Researcher: The target is an NAD dependent epimerase/dehydratase family protein from Bacteroidota.

Target sequence: MTKILITGASGQLGSVLTEKLKEKYGVNNVIASDLLINSSFNGFFEVLDATDFDALKEIVLKYQITQIYHLVAILSANGEKFPLNTWDINMKSFFNVLEVSRLTKVDKVFFPSSIAVFGNDAPKTQTPQDYVLAPSTGYGISKVAGENWAKYYHERFGLDIRSIRYPGVIGH

Starting minibinder sequence: MTEEDKEYDEIVAFLAIYGIKEEDLKIVSVELEKKAPDESTIYVRLTDGELMVIKAFGPSETLAEKLKAQ

The two are predicted to dock like this:
């Protein structure tokens, strides 16, 4: 049985993803979560700080979660104001998702990567497939790290992890 | 629902975070790179020339073919 947790579900685009997954898998099989309560969600909602390891693990076990869509991130523009804080929050929440998923045997993890992994020197359009990952922002650095940690958790522990680098913008 | 159907549907659903519906996904070409049986990179060229990259650390047997069929 597929049971889905969405971290960072509040906001317009997270709400759209949540609705689509509920249509596919059923309202009671999709658990939305975010830092603040949001009563506009139909079905299950959990207040969750994804940097709190024990809280995340408790929710994953409570609902017998089999898939996590991890949307928690400080957006690139705000992240460049406070790059070390951005690193701490984005990486801690992602590390928690990876480790909880390993321990509880979650079937799949999805997370958004970014074209920021290519950095300022990459062509703005038609980026070659083999272009070097050379990020020039703290946000881009965290996404390169995220992709590499996903590979590590897969190779060492067998965790199934999927990511998308979309050329547009996430979560405005 | 088969595992193949789930993978495609999950990726299409995930694209919603970018404001993309399945019917709006305008694909010019799809290229698959497999570095291992369970490590795939799928390069999706869009009609505006943009490149979307899907990385799968896990089995991904038919996703590229289903994307080509769009």
């Amino acid at each position: 049985m597929t049971k889905i947790l969405i971290t960072g579900a509040s906001g317009q685009l997270g709400s759209v993803l949540t609705e689509k997954l509920k249509e596919k898998y059923g309202v009671n099989n999709v658990i939305a979560s975010d830092l603040l309560i949001n009563s506009s969600f139909n079905g299950f909602f959990e207040v969750l700080d994804a940097t709190d390891f024990d809280a995340l693990k408790e929710i994953v076990l409570k609902y017998q979660i089999t898939q996590i869509y991890h949307l928690v991130a400080i957006l690139s523009a705000n992240g460049e104001k406070f790059p070390l804080n951005t690193w701490d929050i984005n990486m801690k929440s992602f590390f928690n998702v990876l480790e909880v998923s390993r321990l509880t045997k979650v079937d799949k993890v999805f997370f958004p990567s970014s074209i920021a992994v290519f950095g300022n020197d990459a062509p703005k359009t038609q980026t070659p497939q083999d272009y070097v990952l050379a990020p020039s922002t703290g946000y881009g650095i965290s996404k390169v790290a995220g992709e590499n940690w996903a590979k590590y958790y897969h190779e060492r522990f067998g965790l199934d992890i999927r990511s998308i680098r979309y050329p547009g913008v996430i979560g405005h | 629902m088969t595992e193949e159907d789930k993978e495609y549907d999950e990726i299409v659903a995930f694209l919603a975070i970018y404001g993309i519906k399945e019917e709006d996904l305008k694909i010019v070409s799809v290229e698959l790179e497999k570095k291992a049986p369970d490590e795939s990179t799928i390069y999706v060229r869009l009609t505006d020339g943009e490149l979307m990259v899907i990385k799968a650390f896990g089995p991904s047997e038919t996703l590229a073919e289903k994307l080509k069929a769009q």

Modeller: All structures and binding outcomes here are computed predictions, not experimental measurements.

Researcher: Say we engineer p.Glu39Gln and p.Lys55Thr into the binder. Gain, loss, or no real change in binding?

Modeller: A predicted gain. On the binder's second strand, Glu39 forms a salt bridge with target Lys151 but sits near the negative Glu155. Gln39 gives up the bridge, hydrogen-bonds to Glu155 and rests against target His154. On the third strand, Thr55 keeps the backbone pairing with target Ser163 while removing a positive charge beside target Arg165. Relief of repulsion plausibly helps at both sites, though neither mutation can take the credit alone. This variant becomes the template.

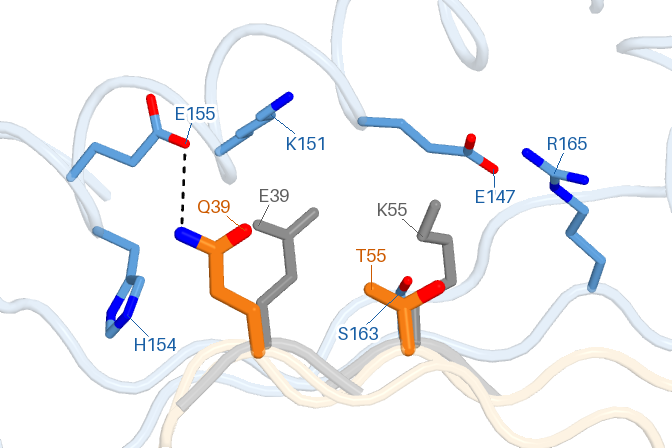
Mutations p.Glu39Gln and p.Lys55Thr, with old side chains gray, new ones orange, and target residues including Lys151, Glu155 and Arg165 blue. Throughout, dashed lines are the polar contacts of just the one model drawn; the text goes by what most predictions agree on, which may be fewer bonds.

Researcher: Give me a call on p.Asp38Glu with p.Ser60Asn: keep, cut, or indifferent?

Modeller: Cut; predicted binding worsens. Both are loop positions. Asp38 lies against target His154 and hydrogen-bonds to it through side chain and backbone, whereas the longer Glu38 keeps only the backbone bond. Residue 60 just grazes target Arg162 either way. Binder Phe57 also loses its backbone bond to His154, and binder Glu7 its salt bridge to Arg162.

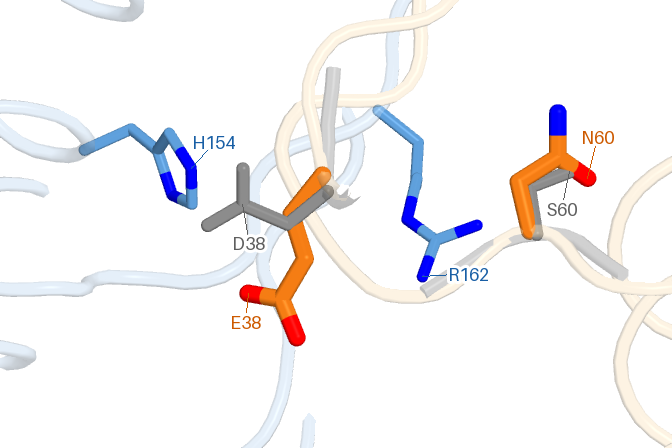
Mutations p.Asp38Glu and p.Ser60Asn with target His154 and Arg162.

Researcher: Characterise the effect of p.Asp38Asn alone on binding to the target.

Modeller: Unfavourable: modelled binding suffers. Asparagine is about the size of aspartate, yet it too keeps only the backbone bond to target His154, and binder Phe57 again loses its bond to that histidine. Together with the glutamate variant, this suggests the site needs both a short side chain and a carboxylate.

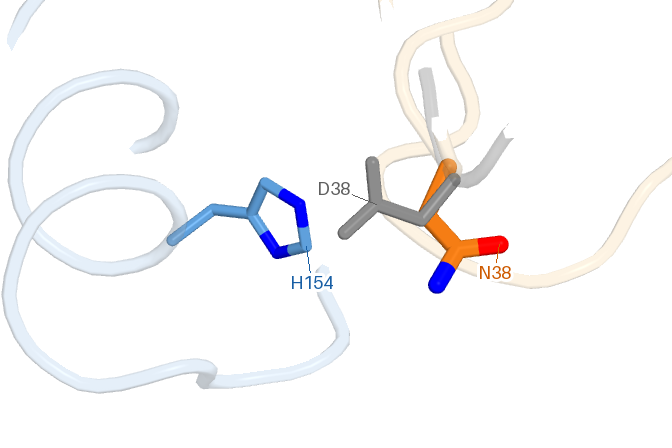
Mutation p.Asp38Asn beside target His154.

Researcher: Any binding benefit from p.Arg45Asn?

Modeller: None. It's a large predicted liability. From the second strand, Arg45 hydrogen-bonds to the backbone of Thr127 in a target loop. Asn45 makes no lasting contact, probably because it is too short, and binder Leu51 also loses its packing against target Gln129. The template keeps arginine.

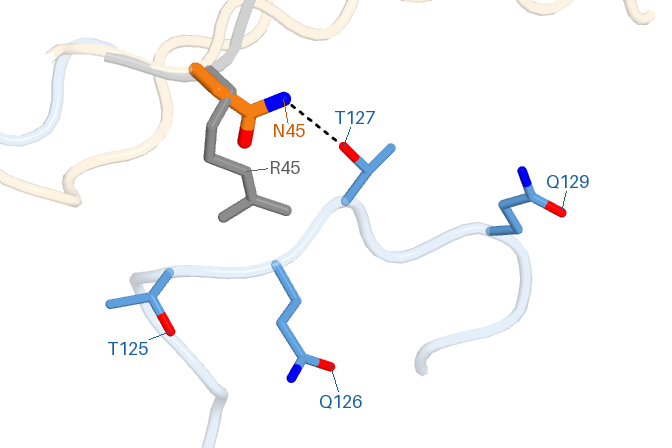
Mutation p.Arg45Asn with target Gln126, Thr127 and Gln129.

Researcher: Tell me if p.Thr55Ile compromises binding.

Modeller: It doesn't; it is predicted to strengthen it. Thr55 offers only its backbone pairing with target Ser163. Ile55 preserves that and adds packing against target Glu147 and Ser163. Both residues are beta-branched and suit a strand, but isoleucine's larger hydrocarbon side chain probably covers more surface without restoring lysine's charge. Ile55 joins Gln39 in the template.

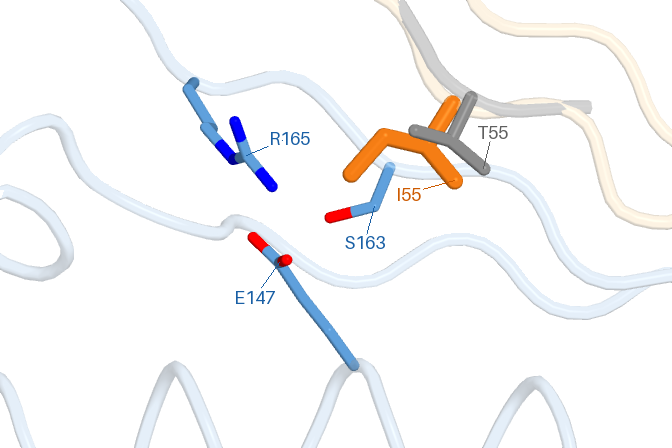
Mutation p.Thr55Ile with target Glu147, Ser163 and Arg165.

Researcher: Verdict on p.Ile20Val?

Modeller: Neutral, by prediction. This residue sits in the loop after the binder's first helix and leans on target Tyr166. Valine, one carbon smaller, makes the same contact, so the extra carbon seems dispensable. The template stays as it is.

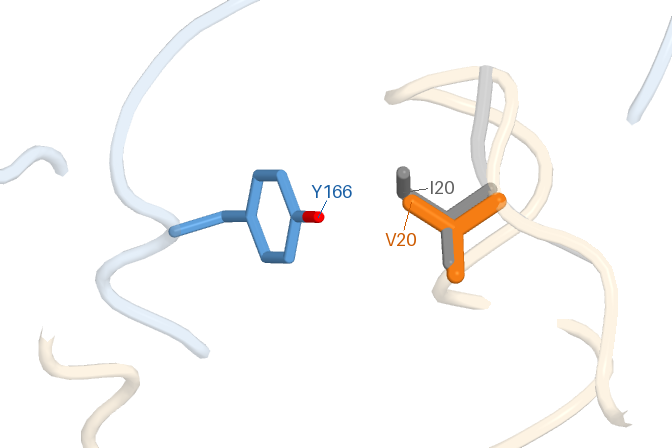
Mutation p.Ile20Val beside target Tyr166.

Researcher: Say we introduce p.Tyr18Thr and p.Gly58Trp. Gain, loss, or no real change?

Modeller: A large predicted loss. In the template, Tyr18 on the first helix nestles against target Ile164, Tyr166 and Ile170 and hydrogen-bonds to the Ile164 backbone. Gly58, in a binder loop, skims target His154, Asp160 and Arg162. The variant cannot be placed reliably on the target, so its contacts are unknown. Losing the aromatic ring, crowding the loop with tryptophan, or both could be responsible.

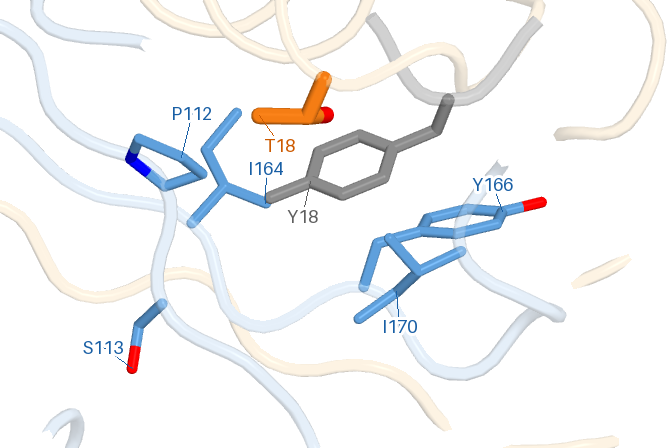
Mutation p.Tyr18Thr, with the variant laid onto the template's pose, near target Ile164, Tyr166 and Ile170.

Researcher: Your call on p.Glu50Arg: keep, cut, or indifferent?

Modeller: Indifferent; computed binding is flat. On the third strand, both side chains lie against target Pro167, and arginine adds a hydrogen bond to its backbone. Neither that bond nor the charge reversal registers in the outcome, so Glu50 stays.

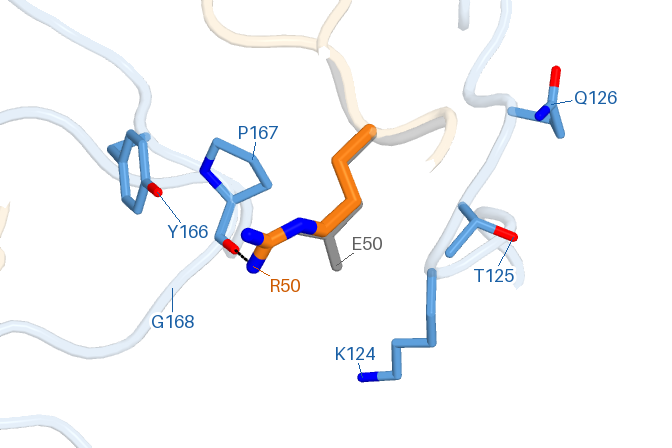
Mutation p.Glu50Arg with target residues including Lys124, Gln126 and Pro167.

Researcher: Characterise the effect of p.Pro59Thr.

Modeller: Neutral: binding is expected to be unaltered. This loop residue hydrogen-bonds to target Arg162 through its backbone, which threonine does too. Proline's rigid ring seems unnecessary for that contact, but the template retains it.

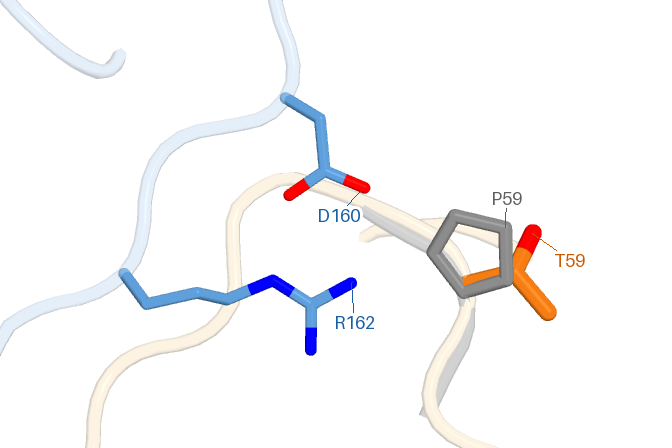
Mutation p.Pro59Thr with target Asp160 and Arg162.

Researcher: Any binding benefit from p.Glu31Gln with p.Leu51Gly?

Modeller: None. The pair is a severe liability in the prediction. Both original residues engage target Gln129: Glu31 by a hydrogen bond from the first strand, Leu51 by packing from the third. Their replacements hardly reach the target, and other contacts go too, including binder Ile11 against target Ile164. Glycine may loosen the strand as well as removing a side chain, but this round cannot separate the two mutations.

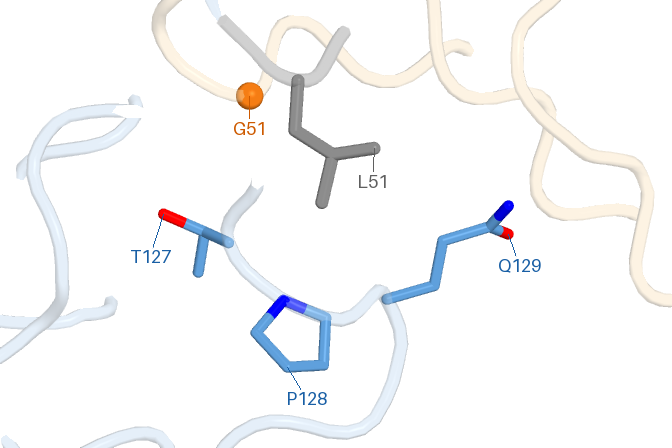
Mutation p.Leu51Gly with target Thr127, Pro128 and Gln129.

Researcher: Tell me if p.Arg45Lys with p.Ser60Ala compromises binding.

Modeller: Yes, predicted binding is compromised. In this template, Arg45 lies along target Gln126 and bonds to the Thr127 backbone. Lys45 sustains neither contact, and Ala60 loses serine's faint touch on target Arg162. Given the asparagine result, position 45 is the likelier cause: positive charge alone apparently cannot replace arginine's reach and flat guanidinium group.

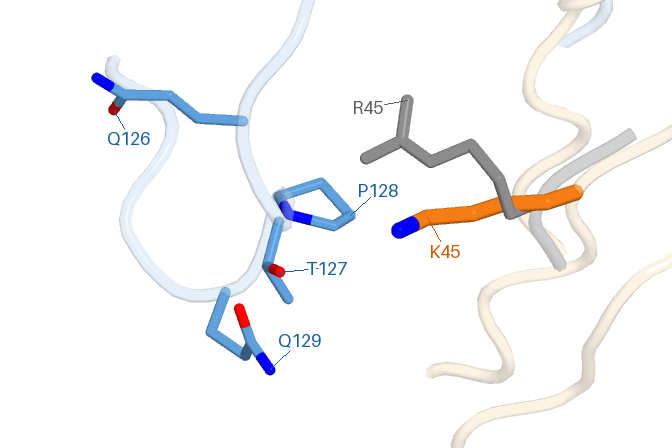
Mutation p.Arg45Lys with target Gln126, Thr127, Pro128 and Gln129.

Researcher: Verdict on p.Tyr18Trp with p.Ala56Tyr?

Modeller: Strongly detrimental, as modelled. No trustworthy bound arrangement emerges, so there are no new contacts to inspect. Tryptophan lacks tyrosine's hydroxyl and may not fit its site by target Ile164. On the third strand, the small Ala56 sits against target Arg162, where a tyrosine might be crowded. Either enlargement could explain the loss.

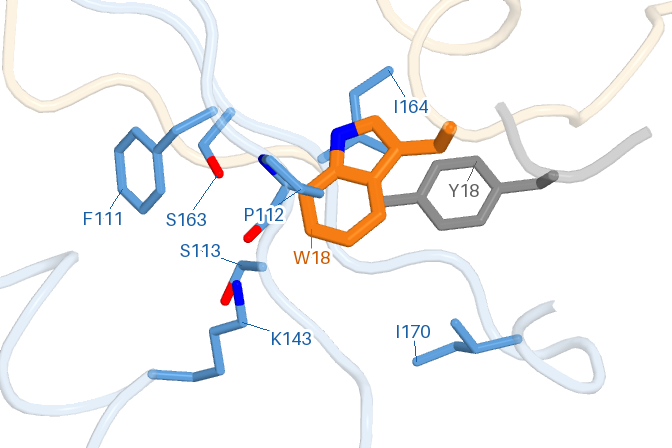
Mutation p.Tyr18Trp, with the variant laid onto the template's pose, near target Pro112, Ile164 and Ile170.

Researcher: Say we make p.Ile54Val. Gain, loss, or no real change?

Modeller: No real change is predicted. Either side chain at this third-strand position only brushes target Ser163 and Ile164, and valine keeps the branching that suits a strand. Binder Ile11 loses its contact with Ile164 at no evident cost. Ile54 stays.

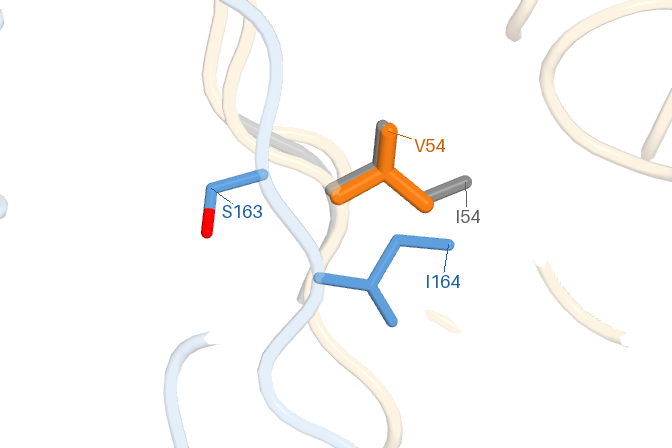
Mutation p.Ile54Val with target Ser163 and Ile164.

Researcher: Give me a call on p.Asp9Gly with p.Glu10Ala: keep, cut, or indifferent?

Modeller: Cut; predicted binding worsens sharply. On the first helix, Asp9 forms a salt bridge with target Lys24, while Glu10 bridges to target Lys108 and hydrogen-bonds to Tyr25 and Gln67. All those links vanish and the binder shifts. Ala10 still touches target Phe110 and Gly9 finds a backbone bond to target Tyr69, but binder Phe14 loses its packing against both rings. The acids probably help position the helix, and glycine may also destabilise it, though their separate effects are unknown.

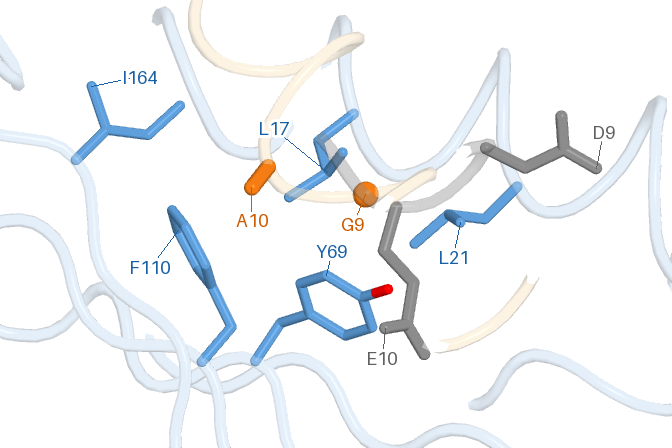
Mutations p.Asp9Gly and p.Glu10Ala, with the old binder laid onto the new pose, near target Leu21, Tyr69 and Phe110.

Researcher: Characterise the effect of p.Leu46Met.

Modeller: Neutral: computed binding is about the same. Leu46, on the second strand, rests on target Pro167, whereas Met46 only skims target Tyr166. New contacts elsewhere, binder Met1 with target Lys24 and binder Ala16 with target Leu17, may offset that. The mutation is not carried forward.

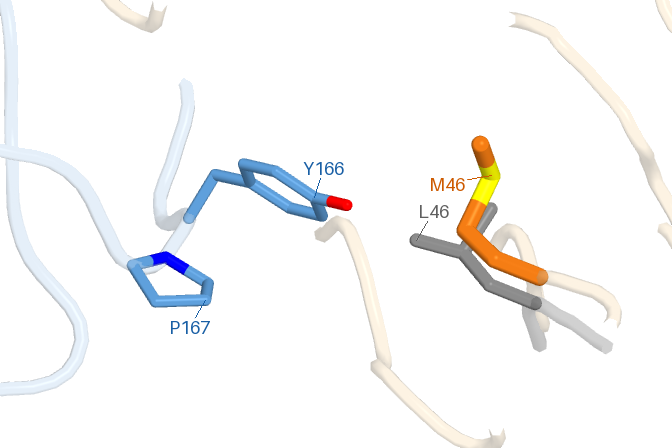
Mutation p.Leu46Met with target Tyr166 and Pro167.

Researcher: Which design comes out best overall?

Modeller: The one carrying p.Glu39Gln and p.Lys55Ile relative to the start. It is predicted to bind far better than the starting design, with a confidently modelled interface.

Final sequence: MTEEDKEYDEIVAFLAIYGIKEEDLKIVSVELEKKAPDQSTIYVRLTDGELMVIIAFGPSETLAEKLKAQ

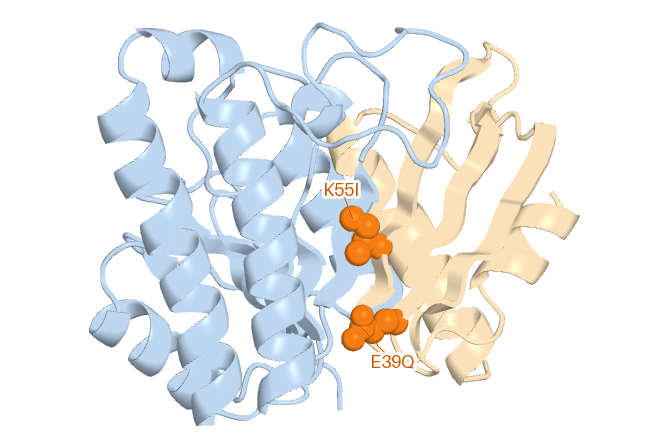
The whole final complex, with the target pale blue, the binder pale orange, and the changed side chains Gln39 and Ile55 as orange spheres.

Researcher: So what does this target want from a binder?

Modeller: The predictions favour a strand that pairs with the target's Ile161 to Arg165 strand, here through the backbones of binder Val53, Ile55 and Phe57. Isoleucine does best of the residues tried at 55, and neutral glutamine at 39 appears to suit the nearby target Glu155.

Alongside, the binder's helix lays Phe14, Ile17 and Tyr18 on a hydrophobic surface that includes target Phe110, Pro112 and Ile164, while acids at binder positions 9 and 10 meet target Lys24 and Lys108. Single mutations give direct support for aspartate at 38, against target His154, and arginine at 45, reaching target Thr127. The case for keeping the helix acids, Tyr18, Glu31 and Leu51, and for avoiding bulky aromatics at 56 and 58, rests on paired mutations.

Binder positions 20, 46, 50, 54 and 59 tolerate the substitutions tried, without gain. Overall, the predictions favour adding modest packing along the paired strand while avoiding like charges across the interface and glycine in place of side chains that touch the target.